# Side-chain swaps at a nanobody interface with a class I SAM-dependent methyltransferase

Target methyltransferase: MSEDSLQKLFGNIDIYLFDQLLKGRLIPGMRVLDAGCGSGRNLVYFLRNGYEVFGVDQSEEAIGEVRKLASVLAPHLPANNFRVEPVEQMSFGTEANSQQQTVNGKATSAPAGAEEKNASEAFDVVISSAVLHFARDEEQWQAMIDEMWRVLRPGGIFFARLASTIGMEDRIELIEGRRFHLPDGSDRFLVDEAMLRRVTATAGGKFIEPIKTTVVENLRAMTTWVVKK

Starting nanobody (VHH): QVQLQESGGGLVQPGGSLRLSCAASGSGIRIDAMGWYRQAPGKQRELVAAINSGLIPRYADSVKGRFTISRDNAKNTVYLQMNSLKPEDTAVYYCTAILYHEEPTYWGQGTQVTVSS

The site on the target included the H181 to R188 segment, a largely nonpolar patch around V131 and F134, and the arginines R41, R161, R188 and R220, interspersed with acids such as D57 and D184. Numbering is sequential along each chain and follows no antibody scheme. All structures and binding outcomes were computed, and none was measured.

## 1. R30->S/A33->D/I98->A

In the starting binder, R30 of CDR1 paired with target D57 and lay against S59, while A33 grazed target G185 and S186. I98 of CDR3 rested on target D184. Checked in silico, R30->S/A33->D/I98->A looked like a large downgrade.

No reliable pose emerged, and the starting sequence remained the working design. A lost salt bridge, reduced packing or a new acid near target D184 could each have contributed.

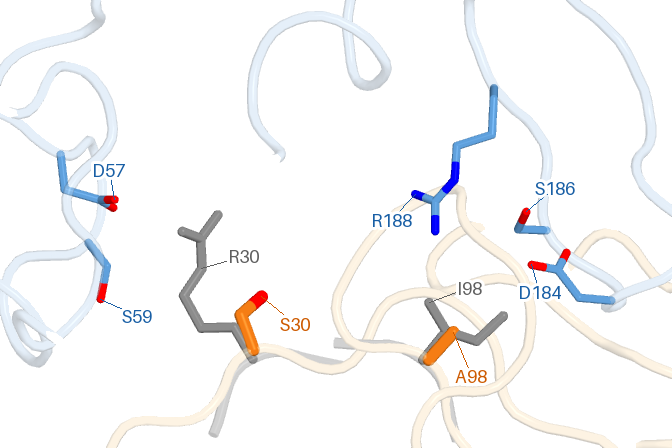
R30->S/I98->A laid onto the earlier pose near target D57, S59 and D184, with old side chains gray, new ones orange and target residues blue. Each close-up shows one of several predicted models, with close polar atoms joined by dashes; a bond that most other predictions lack is treated as absent in the text.

## 2. Y100->S/H101->Y

In CDR3, Y100 leaned on target F134, and H101 touched target G36, V131 and F134 while hydrogen-bonding to D57. Carrying Y100->S/H101->Y, the binder was predicted to bind better than the working design, and both swaps were kept.

The pose shifted. S100 still met target F134 and made a backbone hydrogen bond to H133, while Y101 engaged target R41 through packing and its backbone. Binder E103 also moved away from the like charge of target D14. The benefit may have come from this overall reseating.

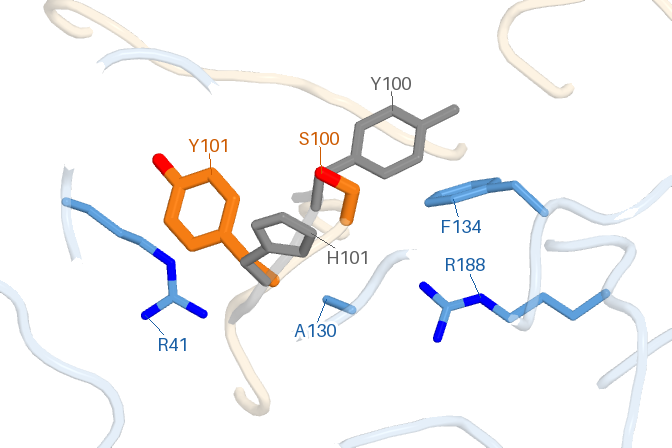
Y100->S/H101->Y near target R41, A130 and F134, with the old binder laid onto the new pose.

## 3. A33->L/I98->E/S100->Y

Binder A33 touched target S186, I98 touched target D184, and S100 met target H133 and F134. A33->L/I98->E/S100->Y likely made the nanobody a far tighter binder, according to the prediction, and this became the working design.

In another shifted pose, E98 formed salt bridges with target R188 and R220, L33 covered target G185 and S186, and Y100 lay on target F134. Framework R45 and L47 gained contacts with target E217 and D184, respectively. Pairing with the arginines plausibly outweighed the repulsion between E98 and target D184, although the swaps were not separated.

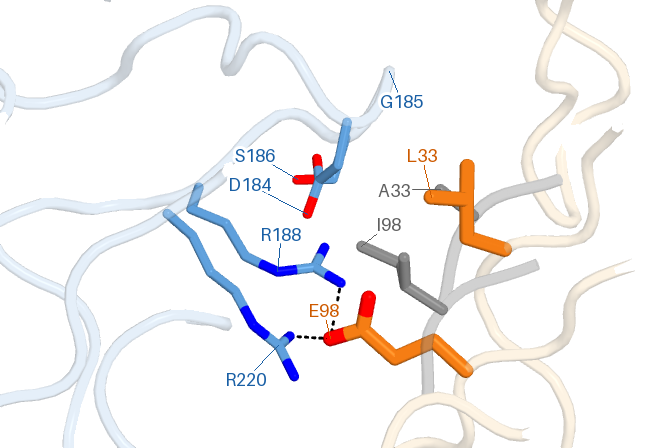
I98->E and A33->L with target D184, G185, S186, R188 and R220.

## 4. I29->F/D32->E/T105->V

In CDR1, I29 had no steady partner, and D32 touched target F134 and paired with R188. T105 of CDR3 hydrogen-bonded to target R220. The modelled interface after I29->F/D32->E/T105->V was about as stable as before, and the swaps were not kept.

F29 found no lasting contact, E32 reproduced the aspartate's interactions, and V105 only brushed target R220. A new hydrogen bond from binder Y101 to target Q58 may have offset the one lost.

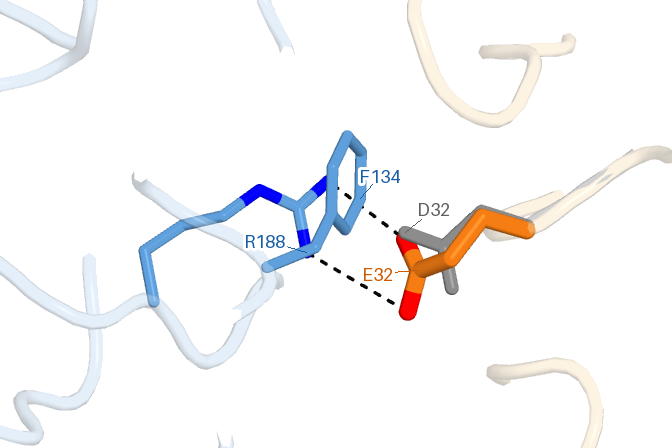
D32->E beside target F134 and R188.

## 5. E98->G

Binder E98 bridged target R188 and R220, close to D184. When introduced into this binder, E98->G severely impaired predicted binding and was discarded.

The complex could no longer be placed with confidence. This single swap suggested that the glutamate had become an anchor, although glycine may also have loosened the base of CDR3.

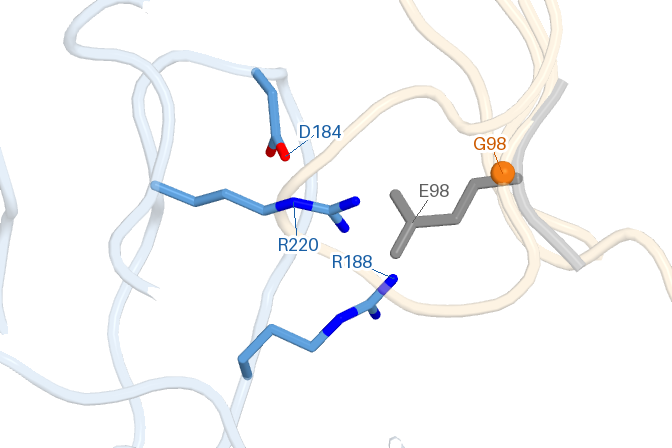
E98->G laid onto the earlier pose, with target D184, R188 and R220.

## 6. R58->S

R58 of CDR2 lay against target H181 and G185, hydrogen-bonded to the L182 backbone and paired with D187. Checked in silico, R58->S looked like a major downgrade, so arginine stayed.

No dependable pose was obtained. Serine presumably lacked both the reach and the positive charge to hold this target segment.

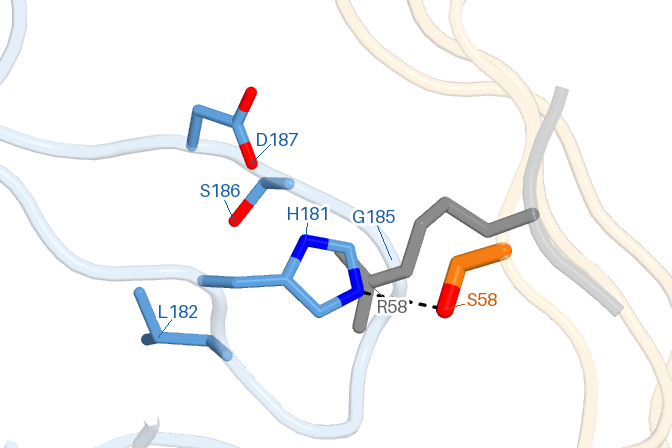
R58->S beside target H181, L182, G185 and D187.

## 7. E102->L/E103->Y

In CDR3, E102 rested on target R41. E103 paired with target R161, touched M222 and made a backbone hydrogen bond to R220, but sat near the acidic D14. Carrying E102->L/E103->Y, the binder was greatly impaired in computed binding, and the working design stood.

L102 reached target H133, M222 and R220, whereas Y103 scarcely met target R161. Binder Y101 also lost its packing against target D57 and F134. The new contacts apparently could not repay the lost salt bridge and disturbed loop.

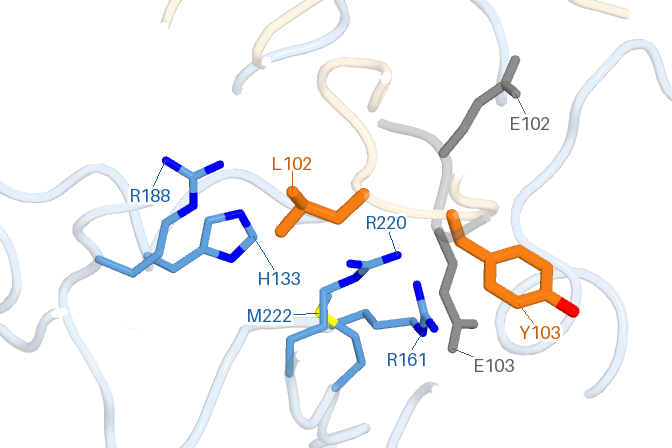
E102->L/E103->Y near target H133, R161, R220 and M222, with the old binder laid onto the new pose.

## 8. D32->E/G54->D/P104->G

Binder D32 engaged target F134 and R188, G54 of CDR2 had no steady contact, and P104 of CDR3 lay against target R41. D32->E/G54->D/P104->G was predicted to make a tighter binder, and all three swaps were carried forward.

E32 kept the same partners, D54 gained none, and G104 merely skimmed target R220. These contacts did not explain the gain.

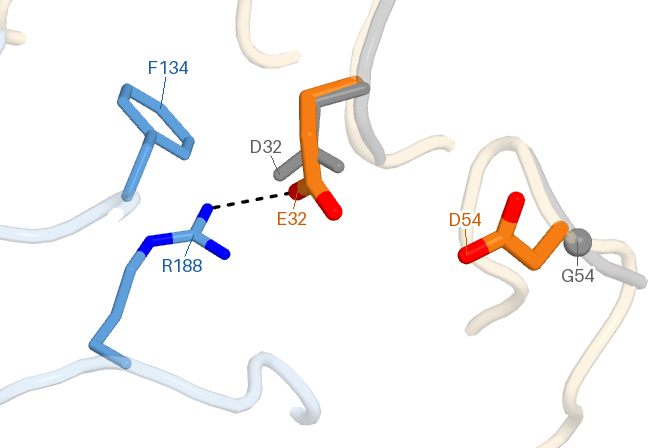
D32->E and G54->D, shown with target F134 and R188.

## 9. S27->A

S27 of CDR1 made only glancing contact with target E65. The computed interface after S27->A was about as stable as before, and serine was retained.

A27 settled against target E65, suggesting that the hydroxyl had contributed little in this pose.

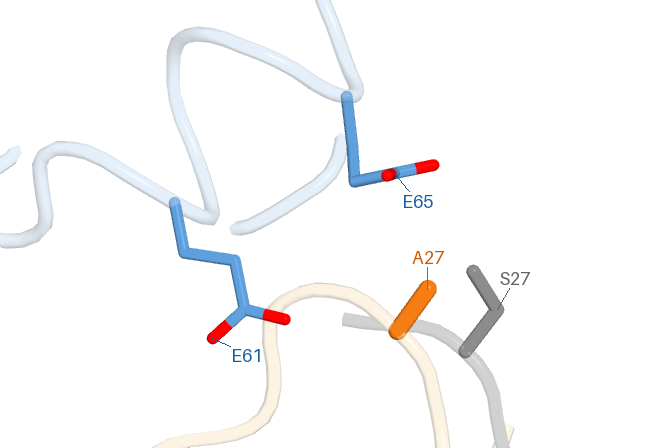
S27->A beside target E61 and E65.

## 10. I29->F/L33->R/Y101->H

Binder I29 lacked a steady partner, L33 covered target G185 and S186, and Y101 fitted against target G36, D57, V131 and F134. When introduced together, I29->F/L33->R/Y101->H sharply impaired predicted binding and were dropped.

R33 paired with target D184 but approached the positive R188 and R220. H101 hydrogen-bonded to target G36, R41 and D57 but did not pack against F134, and F29 stayed unengaged. Since histidine had occupied position 101 at the start, repulsion at R33 was a plausible cause, though losing the tyrosine may also have mattered.

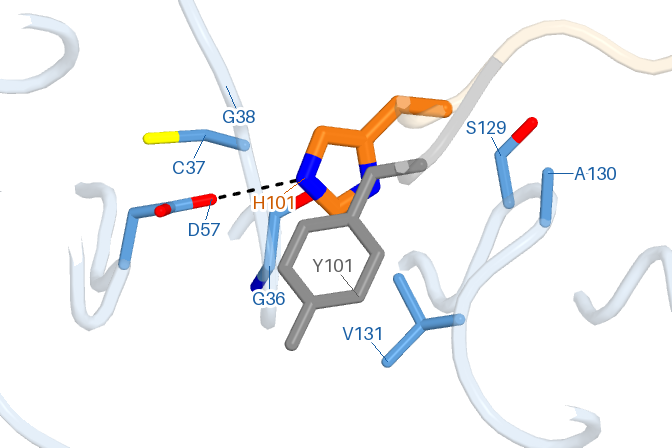
Y101->H among target G36, D57, S129 and V131.

## 11. E103->F

Binder E103 formed a salt bridge with target R161, touched M222 and lay near D14. Checked in silico, E103->F looked like a downgrade and was not adopted.

F103 packed against target A130, R161 and M222. The charge pair thus seemed worth more than aromatic packing, even with the repulsion from target D14 removed.

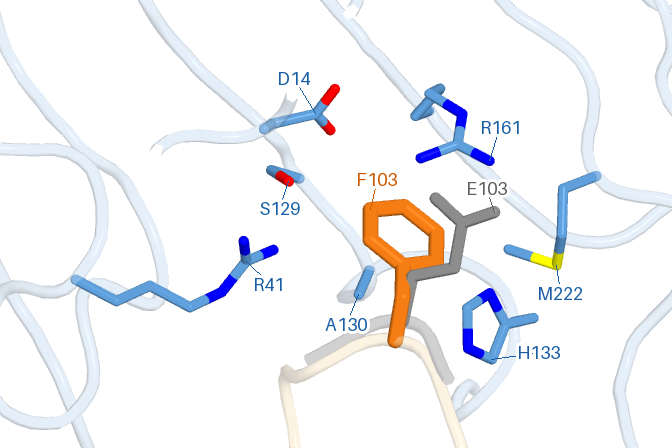
E103->F with target D14, A130, R161 and M222.

## 12. T105->S

Binder T105 by now only grazed target R220. Carrying T105->S, the binder was improved in predicted binding and became the working design.

S105 made no persistent target contact, so the interface offered no clear reason for the improvement.

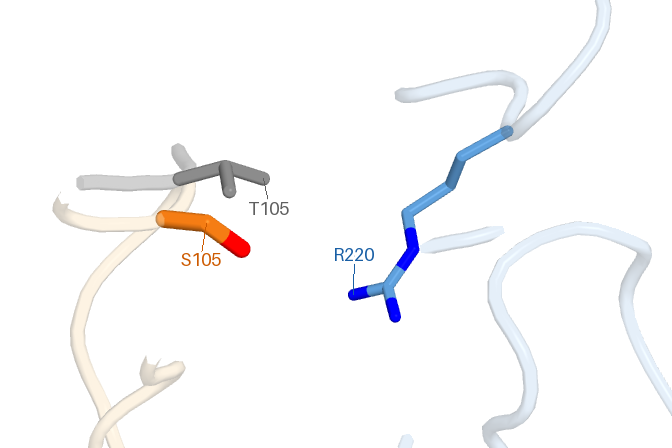
T105->S near target R220.

## 13. A50->T

A50 of CDR2 sat against target G185. In the model, A50->T left the binder neither appreciably tighter nor looser, and alanine was kept.

T50 added a hydrogen bond to the backbone of target G185, but binder L33 lost its packing there. The two effects may have cancelled.

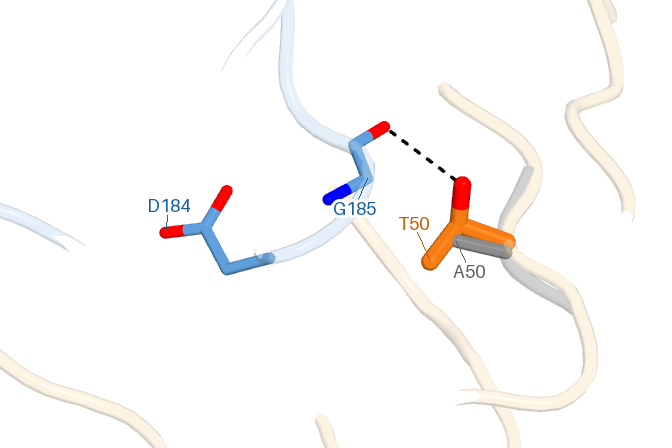
A50->T beside target D184 and G185.

## 14. Y100->R

Binder Y100 lay on target F134. The predicted interface after Y100->R was far less stable, and the swap was rejected.

R100 still touched target F134, but binder E32 lost its salt bridge to target R188, and binder G28 its hydrogen bond to target S39. Because serine had been tolerated here in design 2, the added positive charge seemed a likelier cause than the missing ring.

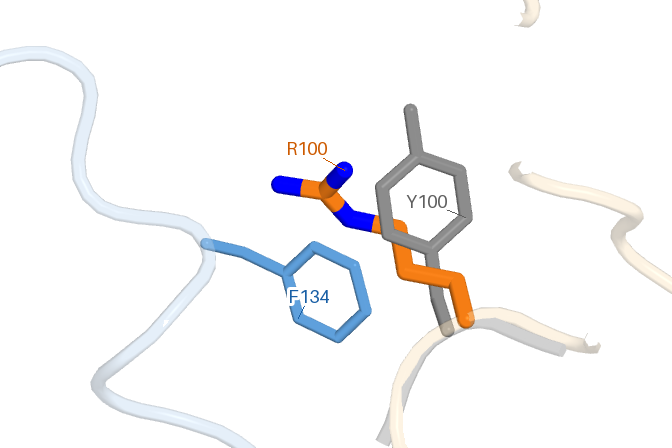
Y100->R against target F134.

## What the predictions favored

The best design overall was design 12, predicted to bind far better than the start. It carried D32->E/A33->L/G54->D/I98->E/H101->Y/P104->G/T105->S.

Final sequence: QVQLQESGGGLVQPGGSLRLSCAASGSGIRIELMGWYRQAPGKQRELVAAINSDLIPRYADSVKGRFTISRDNAKNTVYLQMNSLKPEDTAVYYCTAELYYEEGSYWGQGTQVTVSS

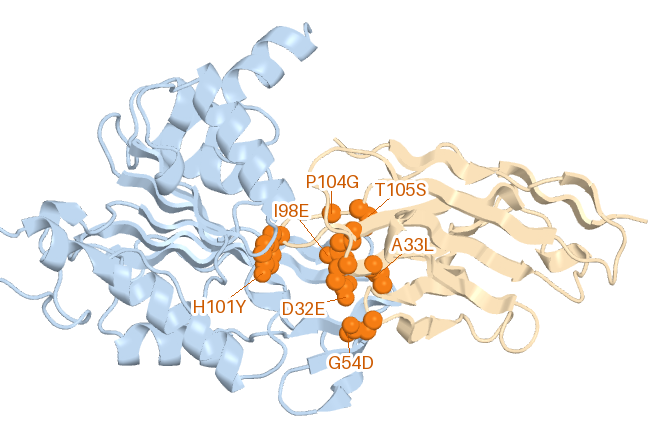
The final complex, with the target pale blue, the binder pale orange and side chains that differ from the start as orange spheres.

The predictions favored a binder that met the target's arginines with acids: E98 for target R188 and R220, E103 for target R161, and aspartate or glutamate at position 32 for target R188. Binder R58 supplied the long, positive side chain suited to the target's H181 to D187 stretch. Single swaps supported positions 58, 98 and 103 most directly.

Around these charges, the favored designs placed Y100 and Y101 against the target's F134 patch and L33 over target G185 and S186, although positions 33 and 101 were never changed alone. Serine was preferred to threonine at binder position 105, while conservative swaps at 27 and 50 mattered little. The predictions argued against truncating binder residues 58 or 98, replacing E103 with an aromatic ring, and placing arginine at position 100 or, less certainly, at 33.